# A nanobody against a helical face of Mmf1

The nanobody in this study covered a mostly helical surface of protein Mmf1 from Dothideomycetes. One helix presented polar side chains interspersed with small serine and alanine residues, and a methionine and a phenylalanine offered hydrophobic surface nearby. Every structure and every effect on binding came from computational prediction, not from measurement.

Target sequence: MIEGTVQDRTKQILQNLASVLEAAGSDMSRVIKVNIFLTDMGDFGAMNEVYDTFFTAPKPARTCVAVKSLPLGTDVEIECIASTDSPKL

Starting nanobody: QVQLVESGGGLVQAGGSLRLSCTASGYTDGITRMAWYRQAPGKERELVAAIYLVGIEKYADSVKGRFTISRDNTKNTVSLQMDSLKPEDTAVYYCNAREFSPRRAGLEDFWGQGTQVTVSS

Folding the sequences together gives this model.
């Protein structure tokens, strides 16, 4: 877990997602769905401030909900689904 | 802006080893991948090896088993250990850093100056 603010944690999560997507033959522009989980919806503005810097129009479909708790005591978790151009043959 | 400083190139006999090093400085927060490329005279620049922020490594087929990319997490430094060198490995080797650019919603590439590797037979 990254120390600091929810913004710092959001940035690290999204950077990691960008890296995973690139390694898998995709990228952030090909993300079609993002799920965001917060332990406190009061953090939405702070999280979204960072989130908006990682996506441009057309933005992926997004779900953001509050949950009771997250693993390892973090306050934010983000996952995504992205397309690739074609299967490898 | 990211700046890349390379070192470790030189002349080596076939079968020998070299270790290249590249350090990224400046605003490095957005780097998602670092890589080595090479360009031989009359050829296009080609990917040799890459290491992603999340630790995934990729290699060109021609260097698999001979070259190893690694990263020093504390210094934004990437190294390329090159073993069992062949004359066909002779090229200018370039360090590359790829960054996700929030302002352009895309990937930006930064390049080092290049370091010559010459493998004599």
């Amino acid at each position: 877990m990254i120390e600091g603010t929810v913004q710092d944690r959001t940035k690290q999560i999204l950077q990691n997602l960008a890296s995973v997507l690139e390694a898998a033959g995709s990228d952030m522009s090909r993300v079609i769905k993002v799920n965001i989980f917060l332990t406190d919806m009061g953090d939405f503005g702070a999280m979204n401030e960072v989130y908006d810097t990682f996506f441009t129009a057309p933005k992926p479909a997004r779900t953001c909900v509050a949950v009771k708790s997250l693993p390892l005591g973090t306050d934010v978790e983000i996952e995504c689904i992205a397309s690739t151009d074609s299967p490898k043959l | 802006q990211v700046q890349l400083v390379e070192s470790g190139g030189g002349l080596v006999q076939a079968g020998g080893s070299l270790r290249l090093s590249c350090t990224a400085s400046g605003y490095t927060d957005g780097i998602t991948r670092m890589a080595w490329y090479r360009q031989a005279p009359g050829k296009e620049r080609e990917l040799v090896a890459a290491i992603y922020l999340v630790g995934i490594e990729k290699y060109a087929d021609s260097v698999k088993g001979r070259f190893t990319i690694s990263r020093d997490n504390t210094k934004n430094t990437v190294s390329l250990q090159m073993d069992s060198l062949k004359p066909e490995d002779t090229a200018v080797y370039y360090c590359n850093a790829r960054e996700f650019s929030p302002r352009r919603a895309g990937l930006e590439d930064f390049w080092g100056q290049g370091t010559q590797v010459t493998v004599s037979s």

Residues were numbered sequentially along each chain, without an antibody numbering scheme. Initially, the binder's CDR1 and CDR2 loops lay along the target helix from K11 to A23, while CDR3 reached the target's E22, M28, T53 and F54. Each design was built on and compared with the baseline, the best sequence up to that point.

## 1. T32I + A105G

With T32I + A105G in place, the target was predicted to be engaged better than by the starting nanobody. In CDR1, T32 had packed against the target's S19 and hydrogen-bonded to E22. Isoleucine gave up that bond, kept a backbone hydrogen bond to S19 and extended the packing to A18. In CDR3, glycine lost the alanine's faint contact with the target's T56. Nonpolar packing over small helix residues may have helped, although the replacements were not separated. Both entered the baseline.

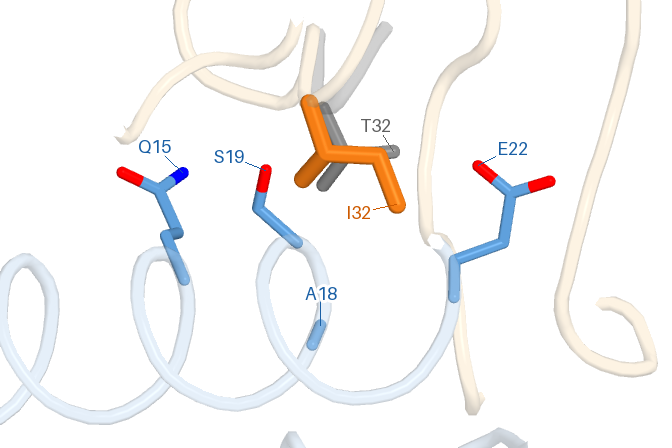
T32I beside target residues Q15, A18, S19 and E22, with the old side chain gray, the new one orange and the target's residues blue. Each close-up shows one of several predicted models, with close polar atoms joined by dashes; some don't hold up in repeat predictions, and the text doesn't count them.

## 2. G30N + V54L

The G30N + V54L variant was predicted to gain affinity. In CDR1, G30 had only grazed the target's Q15, whereas asparagine hydrogen-bonded to it, amide being a natural partner for amide. In CDR2, V54 had rested on the target's N16, S19 and V20, while leucine kept only N16. The binder's D29 also lost its salt bridge with K11. The new hydrogen bond may have outweighed these losses, and both replacements were carried forward.

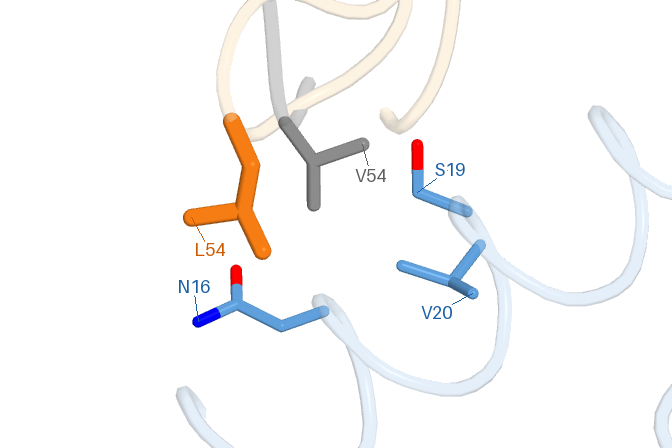
V54L with the target's N16, S19 and V20.

## 3. L53Y

For L53Y, the predicted outcome was a large loss of affinity. L53, in CDR2, had packed against the target's Q15 and S19 and made a backbone hydrogen bond to S19. With tyrosine, the complex could not be modelled reliably. A rigid phenol ring probably did not fit where the backbone lay so close to the helix. Leucine stayed.

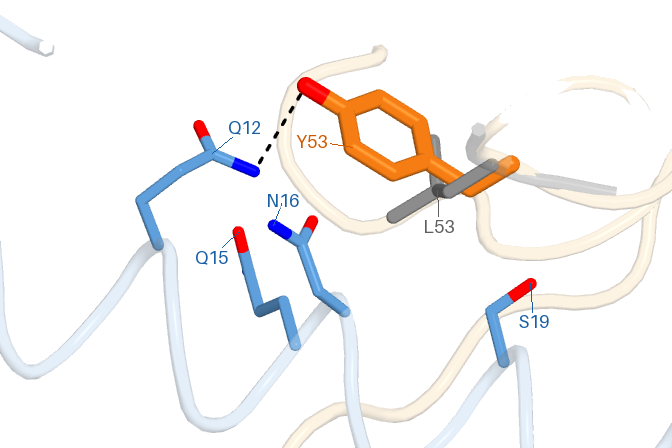
L53Y with the target's Q12, Q15, N16 and S19.

## 4. Y52K + R103G

The computed effect of Y52K + R103G on binding was strongly detrimental. The ring of Y52, in CDR2, had lain over the target's E22 and A23, and R103, in CDR3, had brushed T53. The variant had no dependable binding geometry. Lysine could in principle pair with glutamate but lacks a flat face for packing, and glycine may have loosened CDR3. Neither replacement was kept.

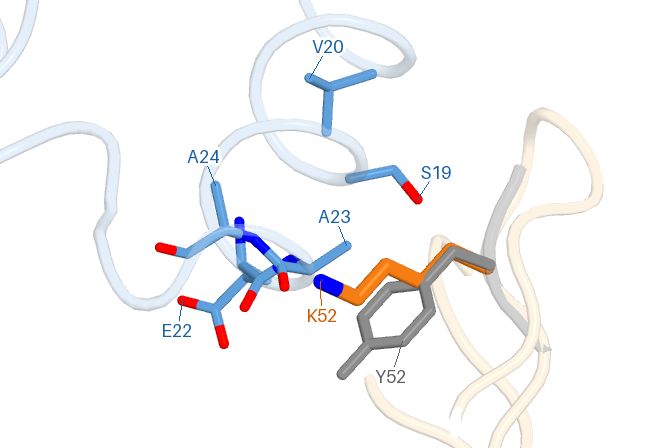
Y52K, overlaid on the baseline pose, with the target's S19, V20, E22, A23 and A24.

## 5. K58F

Variant K58F showed a predicted loss of affinity. K58, in CDR2, had packed against the target's A23 and hydrogen-bonded to its backbone. Phenylalanine made no lasting contact, and the binder's L54 also came away from N16. Carbonyl groups near the end of a helix welcome a donor such as lysine, which plausibly explained why a purely nonpolar ring fared worse. Lysine was retained.

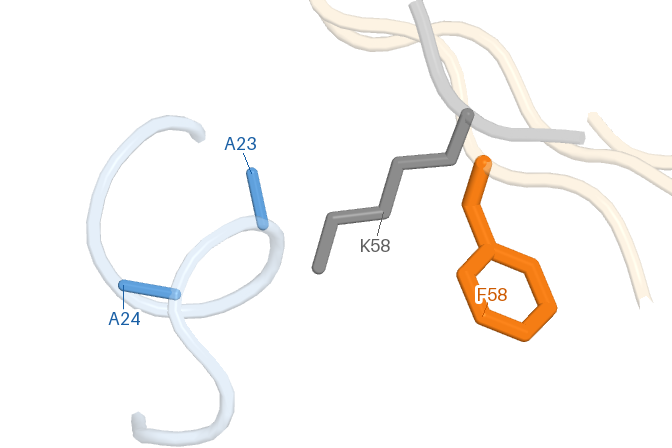
K58F with the target's A23 and A24.

## 6. I32S + L54Y

With I32S + L54Y in place, the target was predicted to be engaged far more weakly than by the baseline. I32, in CDR1, had by now covered the target's Q15, A18 and S19, and L54, in CDR2, had rested on N16. The variant's placement was uncertain. Serine may have left a gap, or tyrosine may have crowded the helix. The pair was discarded.

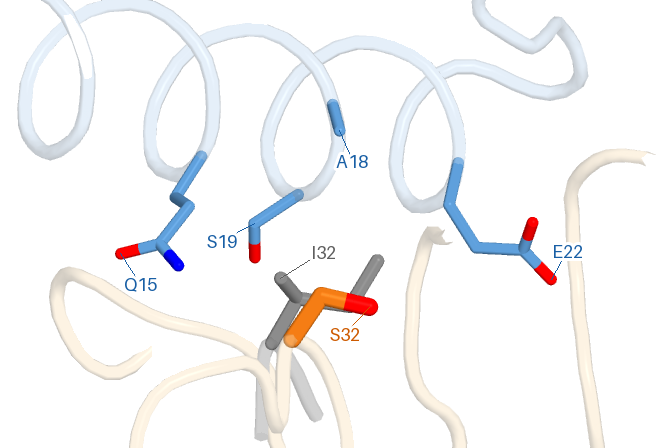
I32S with the target's Q15, A18, S19 and E22.

## 7. P102T

The P102T variant was expected to keep about the affinity of the baseline. Threonine packed against the target's T53 and F54 just as proline had, suggesting that this CDR3 position did not depend on proline's ring. With no advantage to the replacement, proline stayed.

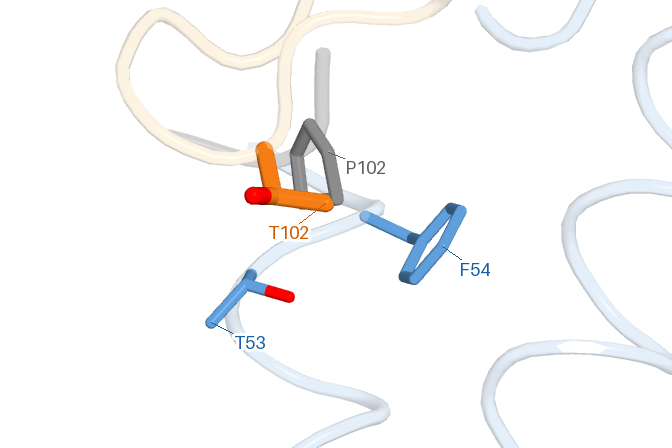
P102T with the target's T53 and F54.

## 8. Y52F + I56V

For Y52F + I56V, the prediction was essentially unchanged affinity. Both CDR2 positions kept their partners on the target: phenylalanine covered E22 and A23, and valine still reached A23. The tyrosine hydroxyl and the extra carbon of isoleucine therefore appeared dispensable. The baseline was left as it was.

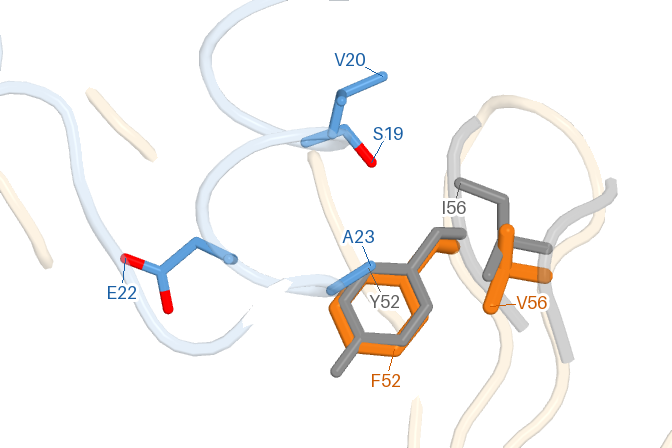
Y52F + I56V with the target's S19, V20, E22 and A23.

## 9. N30Y + Y52T

The modelled effect of N30Y + Y52T on binding was severely unfavorable. The replacements removed the CDR1 amide that had bonded to the target's Q15 and the CDR2 ring that had covered E22 and A23. No trustworthy arrangement emerged. Threonine was probably too short to stand in for the ring, though the bulk of Y30 could also have been responsible. Neither was adopted.

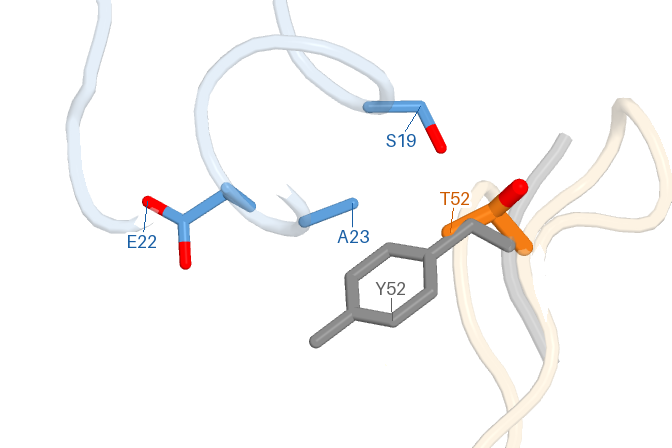
Y52T, superposed on the baseline pose, with the target's S19, E22 and A23.

## 10. S101I + R104T

Variant S101I + R104T gave a predicted gain in affinity. Neither CDR3 position held a steady contact with the target before or after. Between them, however, the binder's R103 gained a backbone-to-backbone hydrogen bond with the target's T53, while P102 left F54. Both new residues were β-branched, which restricts backbone freedom and may have reshaped the loop. The pair joined the baseline.

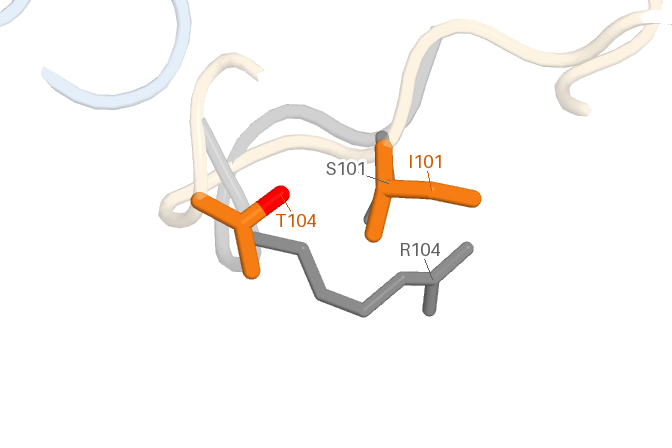
S101I + R104T, with no target residue near enough to be drawn.

## 11. Y52L + F100Y

With Y52L + F100Y in place, predicted engagement of the target fell far below that of the baseline. F100, in CDR3, had packed against the target's A18, M28 and F54, and Y52, in CDR2, against E22 and A23. The variant could not be positioned with confidence. A hydroxyl may have been unwelcome in that hydrophobic patch, or leucine a poor substitute for a flat ring. Both original residues stayed.

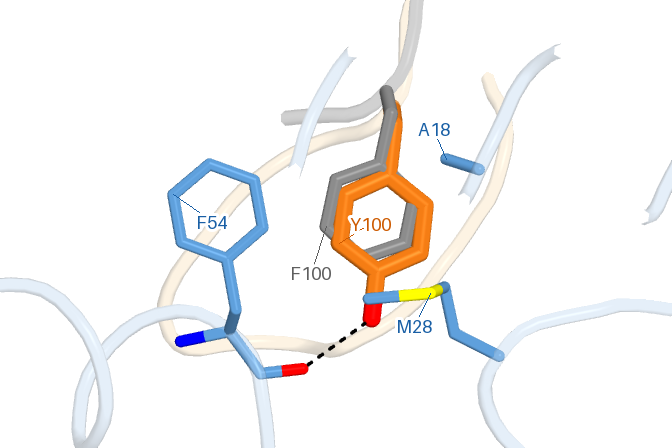
F100Y with the target's A18, M28 and F54.

## 12. I32Y + L53H

The I32Y + L53H variant was predicted to lose much of its affinity. I32 in CDR1 and L53 in CDR2 had each packed against the target's Q15 and S19 and bonded to S19 through the backbone. The variant yielded no credible model of the complex. As with L53Y, rings may have been hard to accommodate so near the helix. The baseline was unchanged.

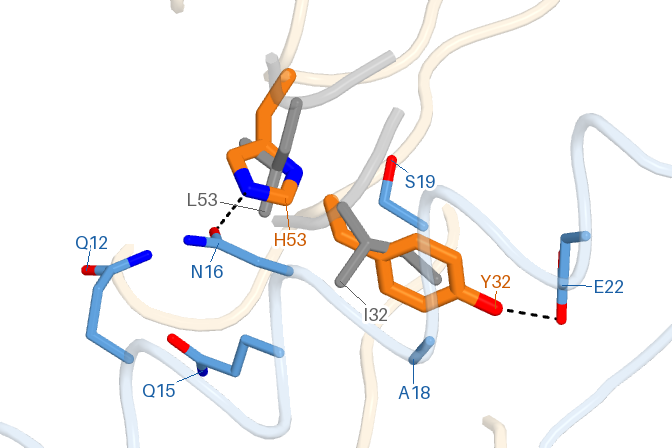
I32Y + L53H with the target's Q12, Q15, N16, A18, S19 and E22.

## 13. L107A

For L107A, the computed outcome was a gain of affinity. Leucine and alanine alike made only marginal contact with the target's E22 from this CDR3 position, and the binder's F100 lost its packing against A18. The contacts did not explain the gain, but the replacement was carried forward.

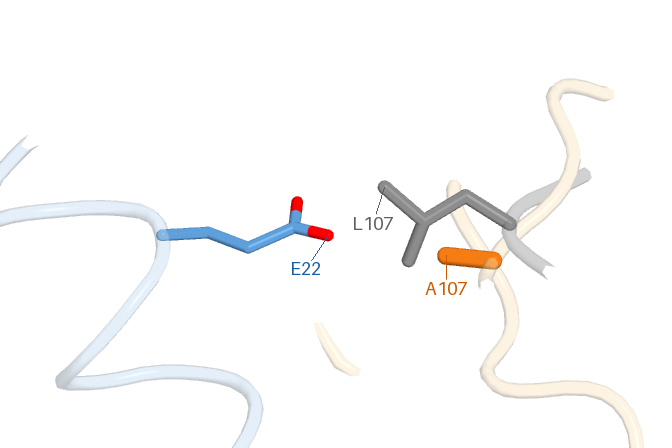
L107A with the target's E22.

## 14. L53I + R103K

The predicted effect of L53I + R103K on binding was detrimental. In CDR2, isoleucine kept leucine's contacts with the target's Q15 and S19 and added N16. In CDR3, lysine preserved arginine's packing and backbone bond with T53. No lost contact accounted for the decline, and even this conservative pair was set aside.

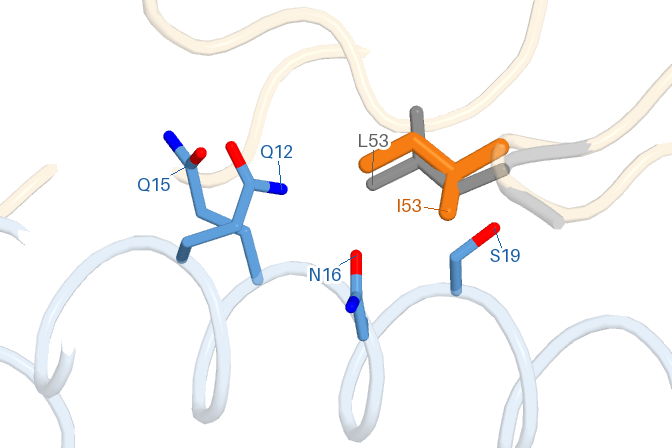
L53I with the target's Q12, Q15, N16 and S19.

## 15. Y52N + L54N

Variant Y52N + L54N showed a large predicted loss of affinity. Both CDR2 asparagines hydrogen-bonded to the target's S19, and N54 touched V20. In exchange, position 52 no longer covered E22 and A23, position 54 left N16, and the binder's I32 lost Q15. Polar groups must shed water to bond, so the new bonds probably did not repay the lost packing. Neither replacement was kept.

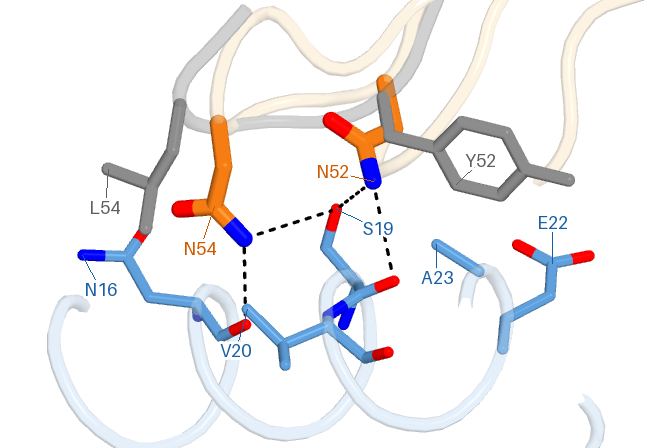
Y52N + L54N with the target's N16, S19, V20, E22 and A23.

## 16. D29Y + L54R

With D29Y + L54R in place, the target was predicted to be engaged far worse than by the baseline. In CDR1, tyrosine kept aspartate's backbone hydrogen bond to the target's Q15. In CDR2, arginine packed against N16 as leucine had, and the binder's I32 even gained contact with E22. The contacts left the loss unexplained, though the more positive charge may have been unfavorable near the target's K11. The pair was dropped.

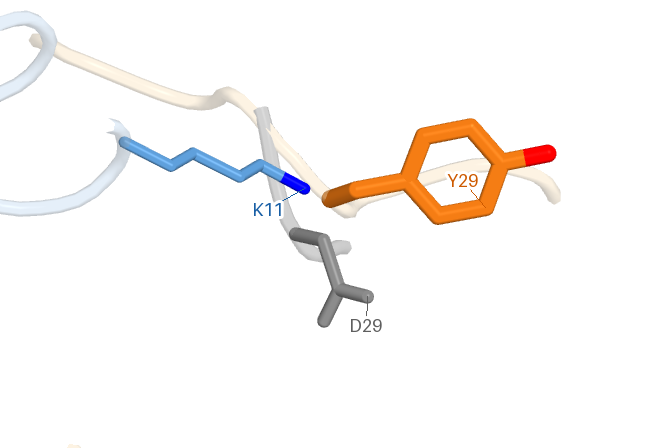
D29Y with the target's K11.

## 17. Y52W

The Y52W variant was predicted to lose affinity heavily. Tryptophan kept this CDR2 position's packing against the target's E22 and A23 and added S19, while the binder's F100 regained A18. However, the binder's I32 lost its packing against Q15, and K58 its packing against A23. The larger ring apparently displaced neighboring contacts, and tyrosine was retained.

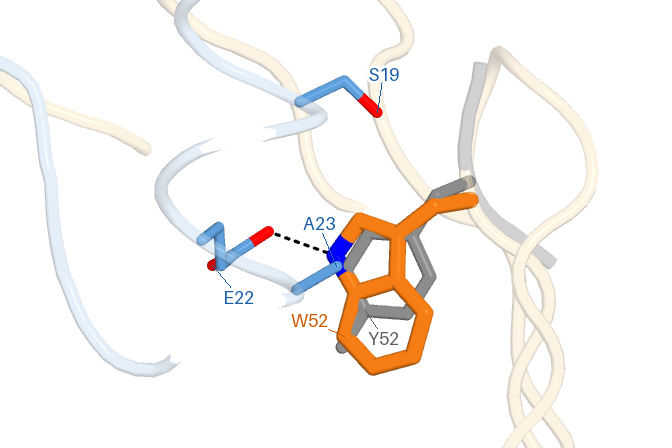
Y52W with the target's S19, E22 and A23.

## The resulting nanobody

Design 13 was the best overall, carrying G30N + T32I + V54L + S101I + R104T + A105G + L107A. Its interface was modelled with confidence, and its predicted binding was far better than that of the starting nanobody.

Final sequence: QVQLVESGGGLVQAGGSLRLSCTASGYTDNIIRMAWYRQAPGKERELVAAIYLLGIEKYADSVKGRFTISRDNTKNTVSLQMDSLKPEDTAVYYCNAREFIPRTGGAEDFWGQGTQVTVSS

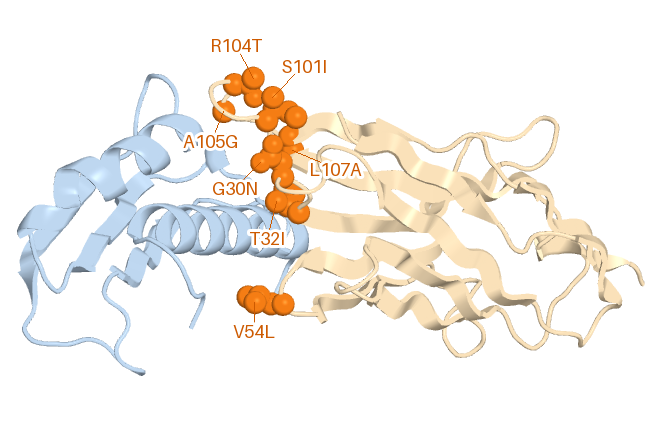
The final complex, with the target pale blue, the binder pale orange and the side chains that differ from the start as orange spheres.

## What the predictions favored

Along the target's helix, the predictions favored aliphatic side chains at binder positions 32, 53 and 54, with backbone hydrogen bonds from I32 and L53 to S19. Position 52 suited a single aromatic ring, tyrosine or phenylalanine, over E22 and A23. Polar groups completed the fit: binder N30 and the D29 backbone bonded to Q15, K58 to the A23 backbone, and R98 formed a salt bridge with E22.

In CDR3, the favored design placed F100 on the target's M28 and F54 and the R103 backbone against T53. Binder positions 56 and 102 tolerated small nonpolar or β-branched alternatives, and alanine was preferred to leucine at 107.

Single replacements argued against tryptophan at 52, tyrosine at 53 and phenylalanine at 58. Paired replacements suggested, less firmly, avoiding nonaromatic residues at 52, serine or tyrosine at 32, polar or aromatic residues at 54, and a hydroxyl on F100. Overall, the predictions favored side chains sized to this helical face over added bulk or extra contacts alone.